# Editing a nanobody against a TusA family sulfurtransferase

The target is a TusA family protein from Pseudomonadota, one of a group of small bacterial sulfur carriers. Its site is mostly helical, with hydrophobic side chains alongside charged ones.

Target sequence: MDFFMSDVQTIDARGKRCPMPVLMAKRAINEGALSSSLEIWVTDPSAPEDFETFARLEGHTVSWEQRDQMVAITLRLSSCAFGENP

Starting nanobody, 121 residues: AVQLQASGGGFVQPGGSLRLSCAASGFTFNEHIIGWFRQAPGKEREFVSSIFGLINYRNYADSVKGRFTISRDNSKNTVYLQMNSLRAEDTATYYCAKGSDEGDEIVYSYWGQGTQVTVSS

Here is the predicted structure of the unmutated complex.
């Protein structure tokens, strides 16, 4: 049974340096993020590459969009955890 | 239980090399920062280097940049510190520690036993 979580959880990591944006996202996931996607706002220029590495290692999908003074990273979380019936 | 074991210390002459190992168990291995610290007698414990396995993150104290290299072997659940061009001031007990995000900072709350590095003529 597929279960959709339609809301996007936003994490404000502007002004944070590596590795803090990824650590903040990982903590949200571990604390039981209820959304199927996270949107992380970053200003550290290394963050898009960091999130590509993180997503590849954890099985998530990532994209990003440049905005004026920041990058908005979209991380789509693996659906495997929601596809298993408890 | 979290377990960290530092090893690979020894006696070496100035200009020599050593490789330290930190074997970790008892936690989700790749989700944490592992840091190396050192403490010489009569001095405060100081940061040396850290690595975060979920991204390509490595950090070094200025005093060791260019001489020390941190690395990770996920298949062995082990972090290494390659120490080259060793100097007398590198003499210390070296510790590895597990770090966690505690709000806006990294807090190292579990420490392994140390391994002695002595650099002397």
């Amino acid at each position: 049974m597929d279960f959709f979580m339609s809301d996007v959880q936003t994490i404000d990591a502007r002004g944070k340096r590596c590795p803090m944006p990824v650590l903040m996202a990982k903590r949200a996931i571990n604390e039981g993020a209820l959304s199927s996607s996270l949107e992380i706002w970053v200003t550290d220029p290394s963050a898009p590459e960091d999130f590509e590495t993180f997503a590849r290692l954890e099985g998530h999908t990532v994209s990003w969009e440049q905005r004026d003074q920041m990058v908005a990273i979209t991380l789509r979380l693996s659906s495997c955890a929601f596809g298993e019936n408890p | 239980a979290v377990q960290l074991q530092a090893s690979g210390g020894g006696f070496v002459q100035p200009g020599g090399s050593l490789r330290l190992s930190c074997a970790a168990s008892g936690f989700t291995f790749n989700e944490h920062i592992i840091g190396w610290f050192r403490q010489a007698p009569g001095k405060e414990r100081e940061f040396v280097s850290s690595i975060f396995g979920l991204i390509n993150y490595r950090n070094y104290a200025d005093s060791v940049k260019g001489r020390f290299t941190i690395s990770r072997d996920n298949s062995k659940n082990t972090v290494y510190l390659q120490m080259n061009s060793l100097r007398a001031e590198d003499t210390a007990t070296y510790y590895c520690a597990k770090g966690s995000d505690e709000g806006d900072e990294i807090v190292y709350s579990y420490w392994g036993q140390g391994t002695q590095v002595t650099v002397s003529s």

Numbering runs sequentially along each chain, without an antibody scheme. All structures and binding outcomes here are computed, not measured.

Initially, the binder's CDR2 loop covers target Pro19, Val22, Leu23 and Phe54, CDR1 meets target Lys26, and CDR3 reaches target Lys16, Met20 and Arg27. Each design edits the reference, meaning the best design so far.

## Design 1

Q: Is Ile33Val + Asp101Ser + Glu102Leu an improvement over the reference?

A: No, it is predicted to be on par, so the start remains the reference. Binder Ser101 gives up a salt bridge to target Arg27 but keeps the backbone hydrogen bond. Binder Val33 and Ile106 gain packing against target Leu23 and Pro19 respectively, which may compensate.

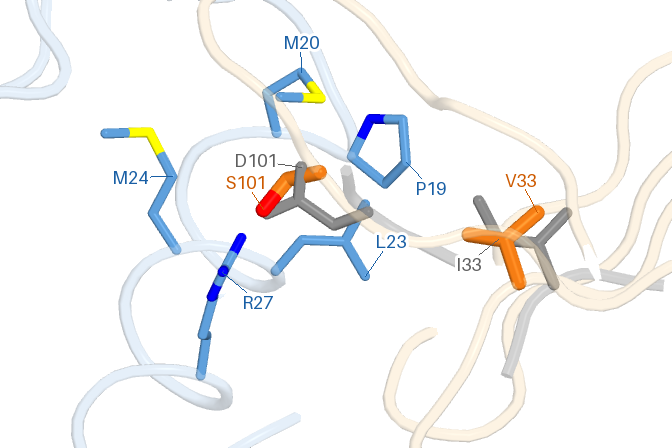
Binder edits Asp101Ser + Ile33Val, with old side chains gray, new ones orange, and target Pro19, Leu23 and Arg27 among the blue residues. In every panel, a dashed line is a polar contact in that particular model; the text follows the consensus of the predictions, so the two can differ.

## Design 2

Q: Weaker or stronger: the binder with Leu54Glu + Glu102Val + Gly103Glu?

A: Weaker, by prediction, with no reliable bound structure. Binder Leu54 normally lies against target Lys26, Phe54 and Glu58. A carboxylate plausibly fits badly beside an aromatic ring and another acid, though this edit is not tested alone.

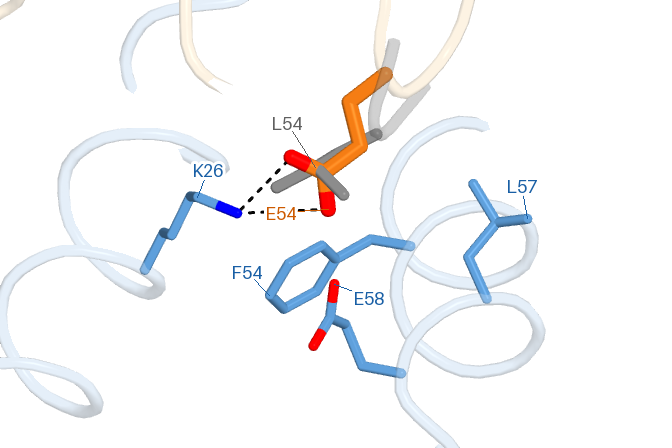
Binder edit Leu54Glu with target Lys26, Phe54, Leu57 and Glu58.

## Design 3

Q: True or false: with Glu102Lys, the binder no longer binds as well as the reference.

A: False; it is expected to bind about as well, and the edit is not kept. Binder Glu102 only grazes target Arg27 and lysine finds no lasting partner, probably explaining why reversing the charge matters little.

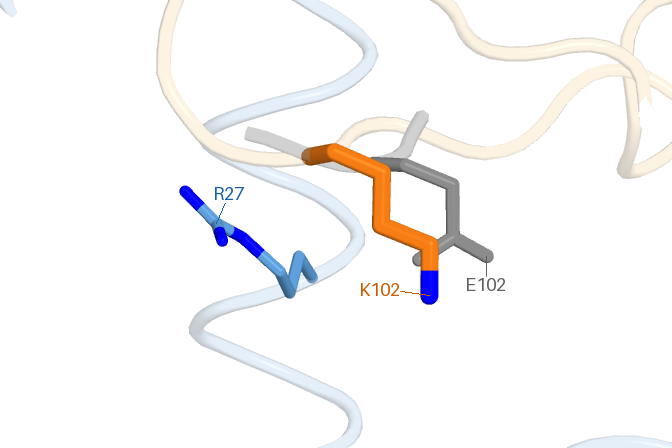
Binder edit Glu102Lys with target Arg27.

## Design 4

Q: Does Ile55His + Glu105Val make the association less stable?

A: Yes, predicted stability falls, and the binder's placement becomes uncertain. In the reference, binder Ile55 nestles among target Pro19, Val22, Asp50 and Phe54, while binder Glu105 just brushes target Met20. Polar histidine in that largely hydrophobic spot is the likelier problem.

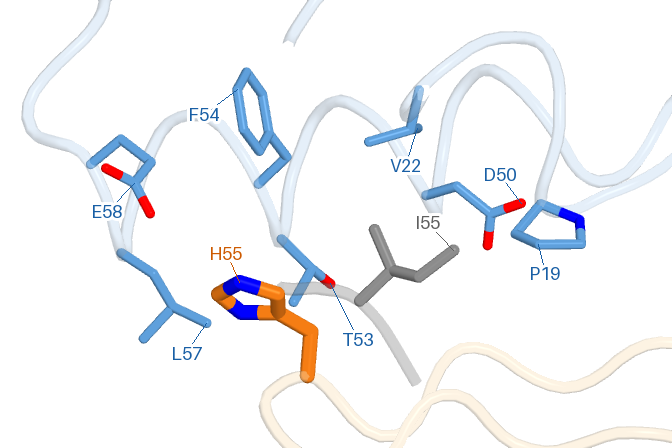
Binder edit Ile55His with target Pro19, Val22, Asp50 and Phe54.

## Design 5

Q: How does Phe52Leu + Tyr57Phe compare with the reference?

A: It probably underperforms, with no dependable model of the complex. Binder Phe52 and Tyr57 both rest on target Pro19 in the reference. Losing the first's ring or the second's hydroxyl may disturb that fit.

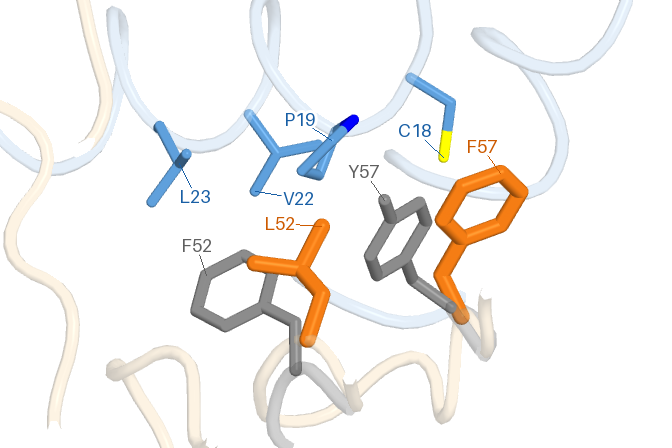
Binder edits Tyr57Phe + Phe52Leu, laid onto the reference pose, with target Cys18, Pro19, Val22 and Leu23.

## Design 6

Q: Is the Gly103Glu variant an improvement over the reference?

A: Yes, a predicted improvement, and it becomes the reference. Binder Glu103 loses glycine's backbone hydrogen bond to target Arg27 and scarcely touches it, so the benefit looks indirect. Binder Asp104 switches its salt bridge from target Lys16 to Arg27 and gains packing against target Met24, while binder Asp101 replaces Ile106 against target Met20.

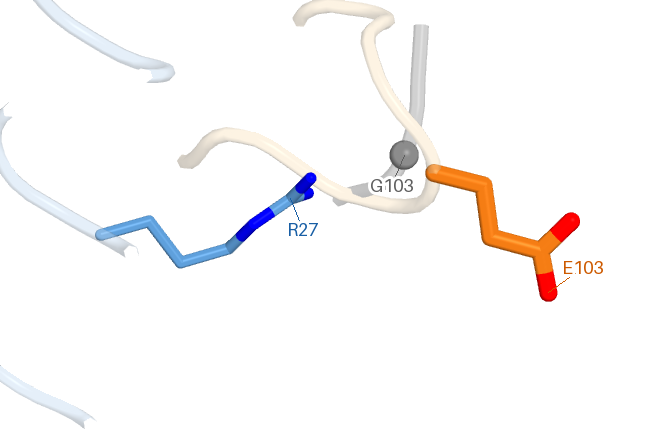
Binder edit Gly103Glu with target Arg27.

## Design 7

Q: Weaker or stronger: the binder with Phe52Leu + Tyr57Trp + Glu105Phe?

A: Weaker, as modelled. Binder Leu52 misses target Val22, which phenylalanine reaches, while binder Trp57 keeps tyrosine's partners and Phe105 contributes little contact. Binder Asp104 also lets go of target Met24 and Arg27. Both Phe52Leu designs suggest that the ring matters, but neither isolates it.

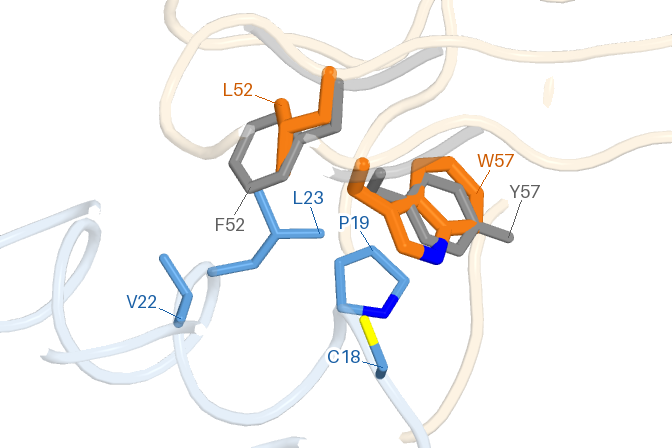
Binder edits Phe52Leu + Tyr57Trp with target Cys18, Pro19, Val22 and Leu23.

## Design 8

Q: True or false: with Glu31Asp + Glu103Thr + Glu105Asp, the binder falls behind the reference.

A: True, it is predicted to bind less well. Binder Asp31 preserves the salt bridge to target Lys26, and binder positions 103 and 105 have only glancing contacts to lose. Binder Ile106 comes off target Leu23, but the contacts offer no clear explanation.

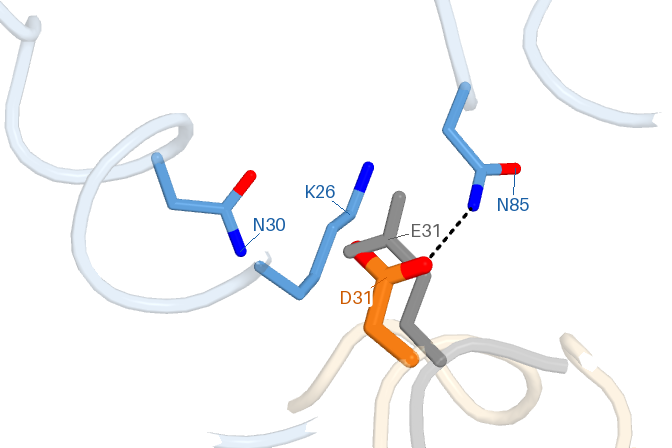
Binder edit Glu31Asp with target Lys26, Asn30 and Asn85.

## Design 9

Q: Does Asp101Gln + Asp104Tyr make the association less stable?

A: Yes, far less stable by prediction, with no trustworthy pose. Both binder aspartates form salt bridges with target Arg27 in the reference. Neutral replacements cannot, which probably leaves CDR3 poorly anchored.

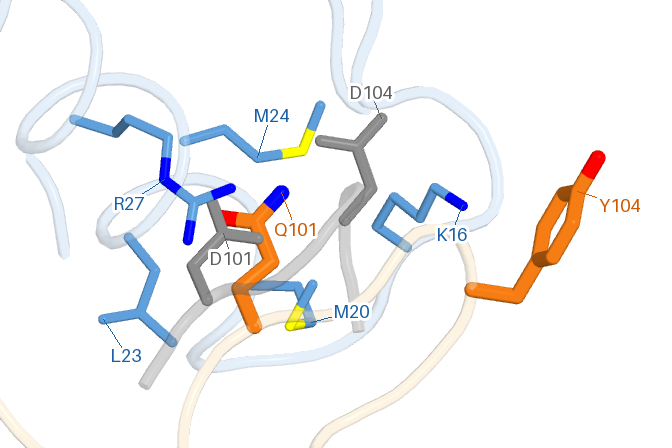
Binder edits Asp101Gln + Asp104Tyr with target Lys16, Met20, Met24 and Arg27.

## Design 10

Q: How does Phe52Tyr + Leu54Lys + Asp104Tyr affect the binder?

A: It is predicted to underperform the reference badly, and cannot be placed reliably. Binder position 104 again loses the charge that pairs with target Arg27. A new hydroxyl near hydrophobic target Val22 and Leu23, and a positive charge near target Lys26, may add to the cost.

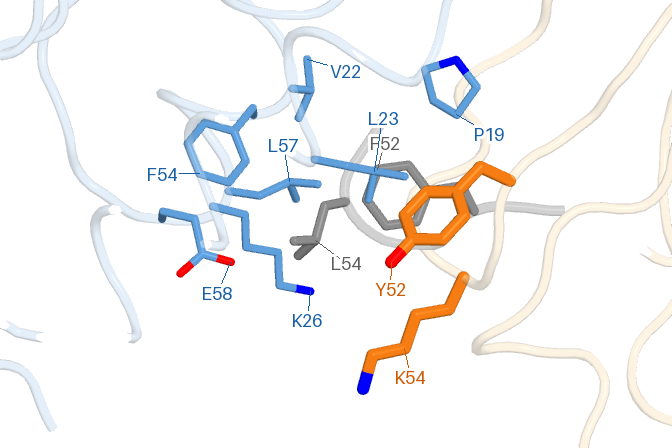
Binder edits Phe52Tyr + Leu54Lys with target Val22, Leu23, Lys26 and Phe54.

## Design 11

Q: Is the Asp104Thr variant an improvement over the reference?

A: No, it is a large predicted step backward. Binder Asp104 pairs with target Arg27, leans on Met24 and makes a backbone hydrogen bond with Lys16. Threonine keeps none of these, and binder Asp101 loses its own bridge to target Arg27. This single edit suggests that Asp104 organizes the surrounding loop.

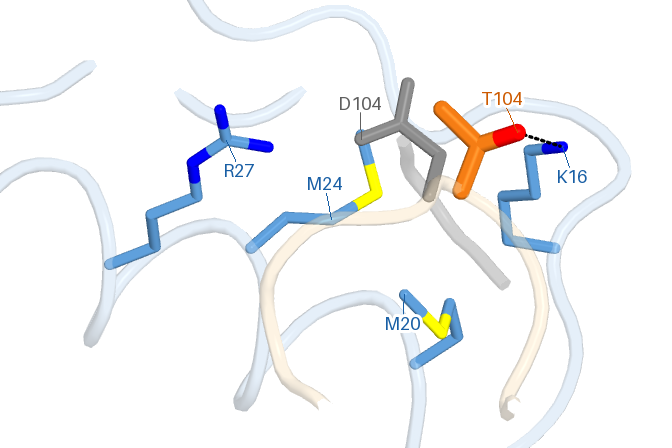
Binder edit Asp104Thr with target Lys16, Met20, Met24 and Arg27.

## Design 12

Q: Weaker or stronger: the binder with Gly99Glu + Ile106Leu?

A: Much stronger, as computed, and both edits join Gly103Glu in the reference. Where glycine makes no steady contact, binder Glu99 lies against target Leu23 and forms a salt bridge with Arg27. Binder position 106 moves from target Pro19 and Leu23 to Met20, while binder Ser100 and Glu103 gain backbone hydrogen bonds to target Arg27. Either edit, or both, could be responsible.

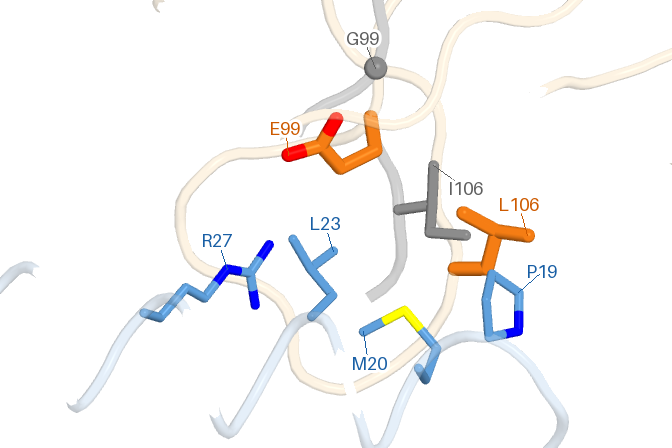
Binder edits Ile106Leu + Gly99Glu with target Pro19, Met20, Leu23 and Arg27.

## Design 13

Q: True or false: with Leu54Gln + Glu99Val, the binder no longer matches the reference.

A: True, predicted binding weakens. Binder Gln54 keeps leucine's packing partners and adds a hydrogen bond to target Lys26. Binder Val99, shorter and uncharged, hardly reaches target Leu23 and cannot pair with Arg27, making it the likelier cause.

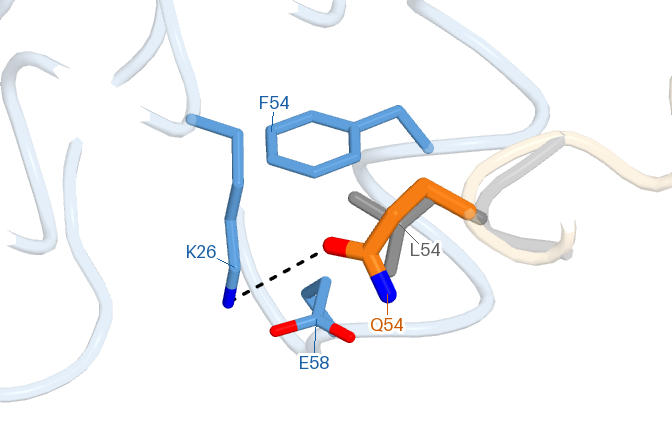
Binder edit Leu54Gln with target Lys26, Phe54 and Glu58.

## Design 14

Q: Does Ile33Leu + Glu103Tyr make the association less stable?

A: Yes, modelled stability drops. Binder Leu33 keeps contact with target Pro19 but loses Leu23. Binder Tyr103 retains the backbone hydrogen bond to target Arg27, yet binder Glu99 and Ser100 lose their links to that arginine. Either disturbance could contribute.

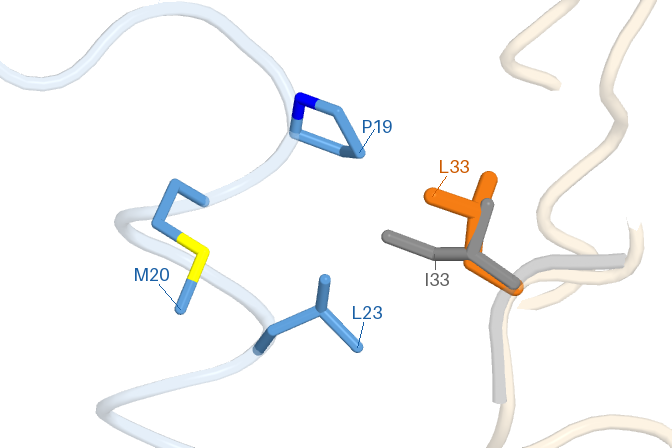
Binder edit Ile33Leu with target Pro19, Met20 and Leu23.

## Design 15

Q: How does Glu31Ala + Leu54Asn + Asn56Arg compare with the reference?

A: It is expected to fall far short, and its pose is unresolved. Alanine cannot reproduce binder Glu31's salt bridge to target Lys26, and asparagine offers target Phe54 less hydrophobic surface than leucine. Both losses may matter, while arginine's effect at marginal binder position 56 is unclear.

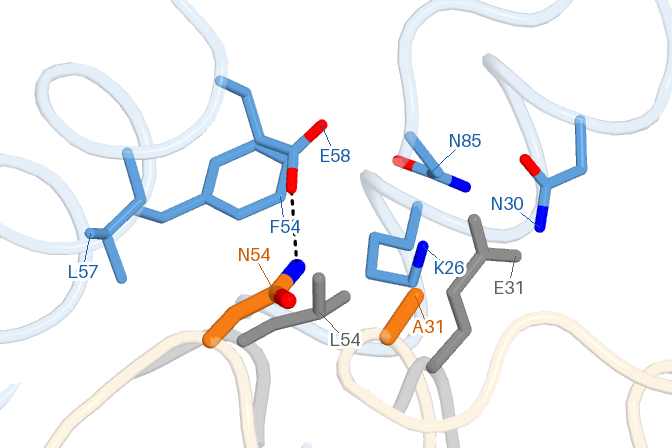
Binder edits Leu54Asn + Glu31Ala with target Lys26, Asn30, Phe54 and Glu58.

## Design 16

Q: Is Phe29Ile + Glu31Asp + Glu105Asp an improvement over the reference?

A: Yes, predicted binding improves, and all three edits are kept. Binder Asp31 and Asp105 maintain salt bridges to target Lys26 and Lys16 respectively, while binder position 29 stays off the interface. Binder Ile55 regains target Pro19, and binder Glu99 loses its bridge to target Arg27.

These contacts do not clearly explain the gain. Both aspartate edits also appear in the lower-ranked Design 8, so the accompanying residues probably matter.

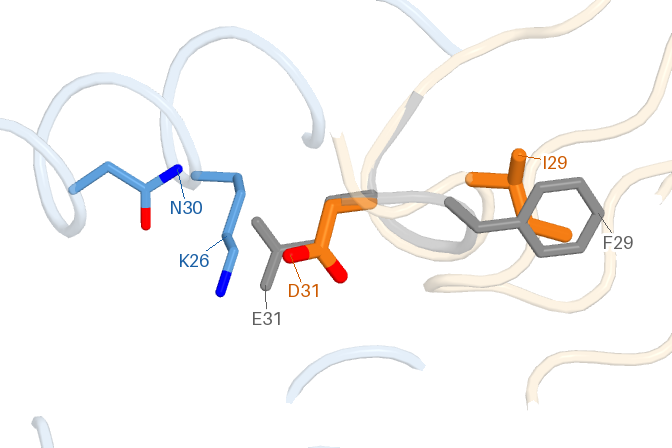
Binder edits Glu31Asp + Phe29Ile with target Lys26 and Asn30.

## What this target wants

The best is Design 16, predicted to bind far better than the start. It carries Phe29Ile + Glu31Asp + Gly99Glu + Gly103Glu + Glu105Asp + Ile106Leu, and its interface is modelled with confidence.

Final sequence: AVQLQASGGGFVQPGGSLRLSCAASGFTINDHIIGWFRQAPGKEREFVSSIFGLINYRNYADSVKGRFTISRDNSKNTVYLQMNSLRAEDTATYYCAKESDEEDDLVYSYWGQGTQVTVSS

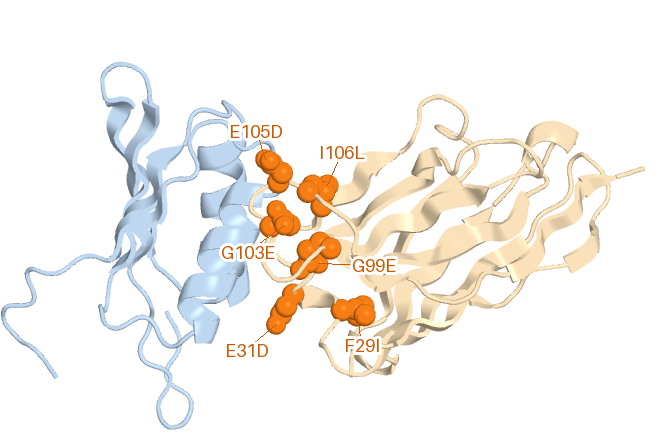
The final complex, with the target pale blue, the binder pale orange and side chains that differ from the start as orange spheres.

The predictions favor hydrophobic and aromatic side chains over target Pro19, Val22, Leu23 and Phe54, supplied by binder Ile33, Phe52, Leu54, Ile55 and Tyr57. Binder Leu106 covers target Met20, and binder Glu99 adds packing against target Leu23.

They also favor acids facing the target's positive charges. The clearest case is binder Asp104 at target Arg27, which also makes backbone hydrogen bonds with binder Ser100, Asp101 and Glu103. Glutamate at 103 helps as a single edit, apparently by rearranging CDR3. Binder Asp31 and Asp105 pair with target Lys26 and Lys16, while binder position 102 appears tolerant.

Above all, the predictions argue against removing the acid at binder position 104. With less certainty, because those edits come in combinations, they also discourage replacing binder Phe52, putting polar residues at 54 or 55, and swapping the acids at 31 or 99 for small nonpolar side chains.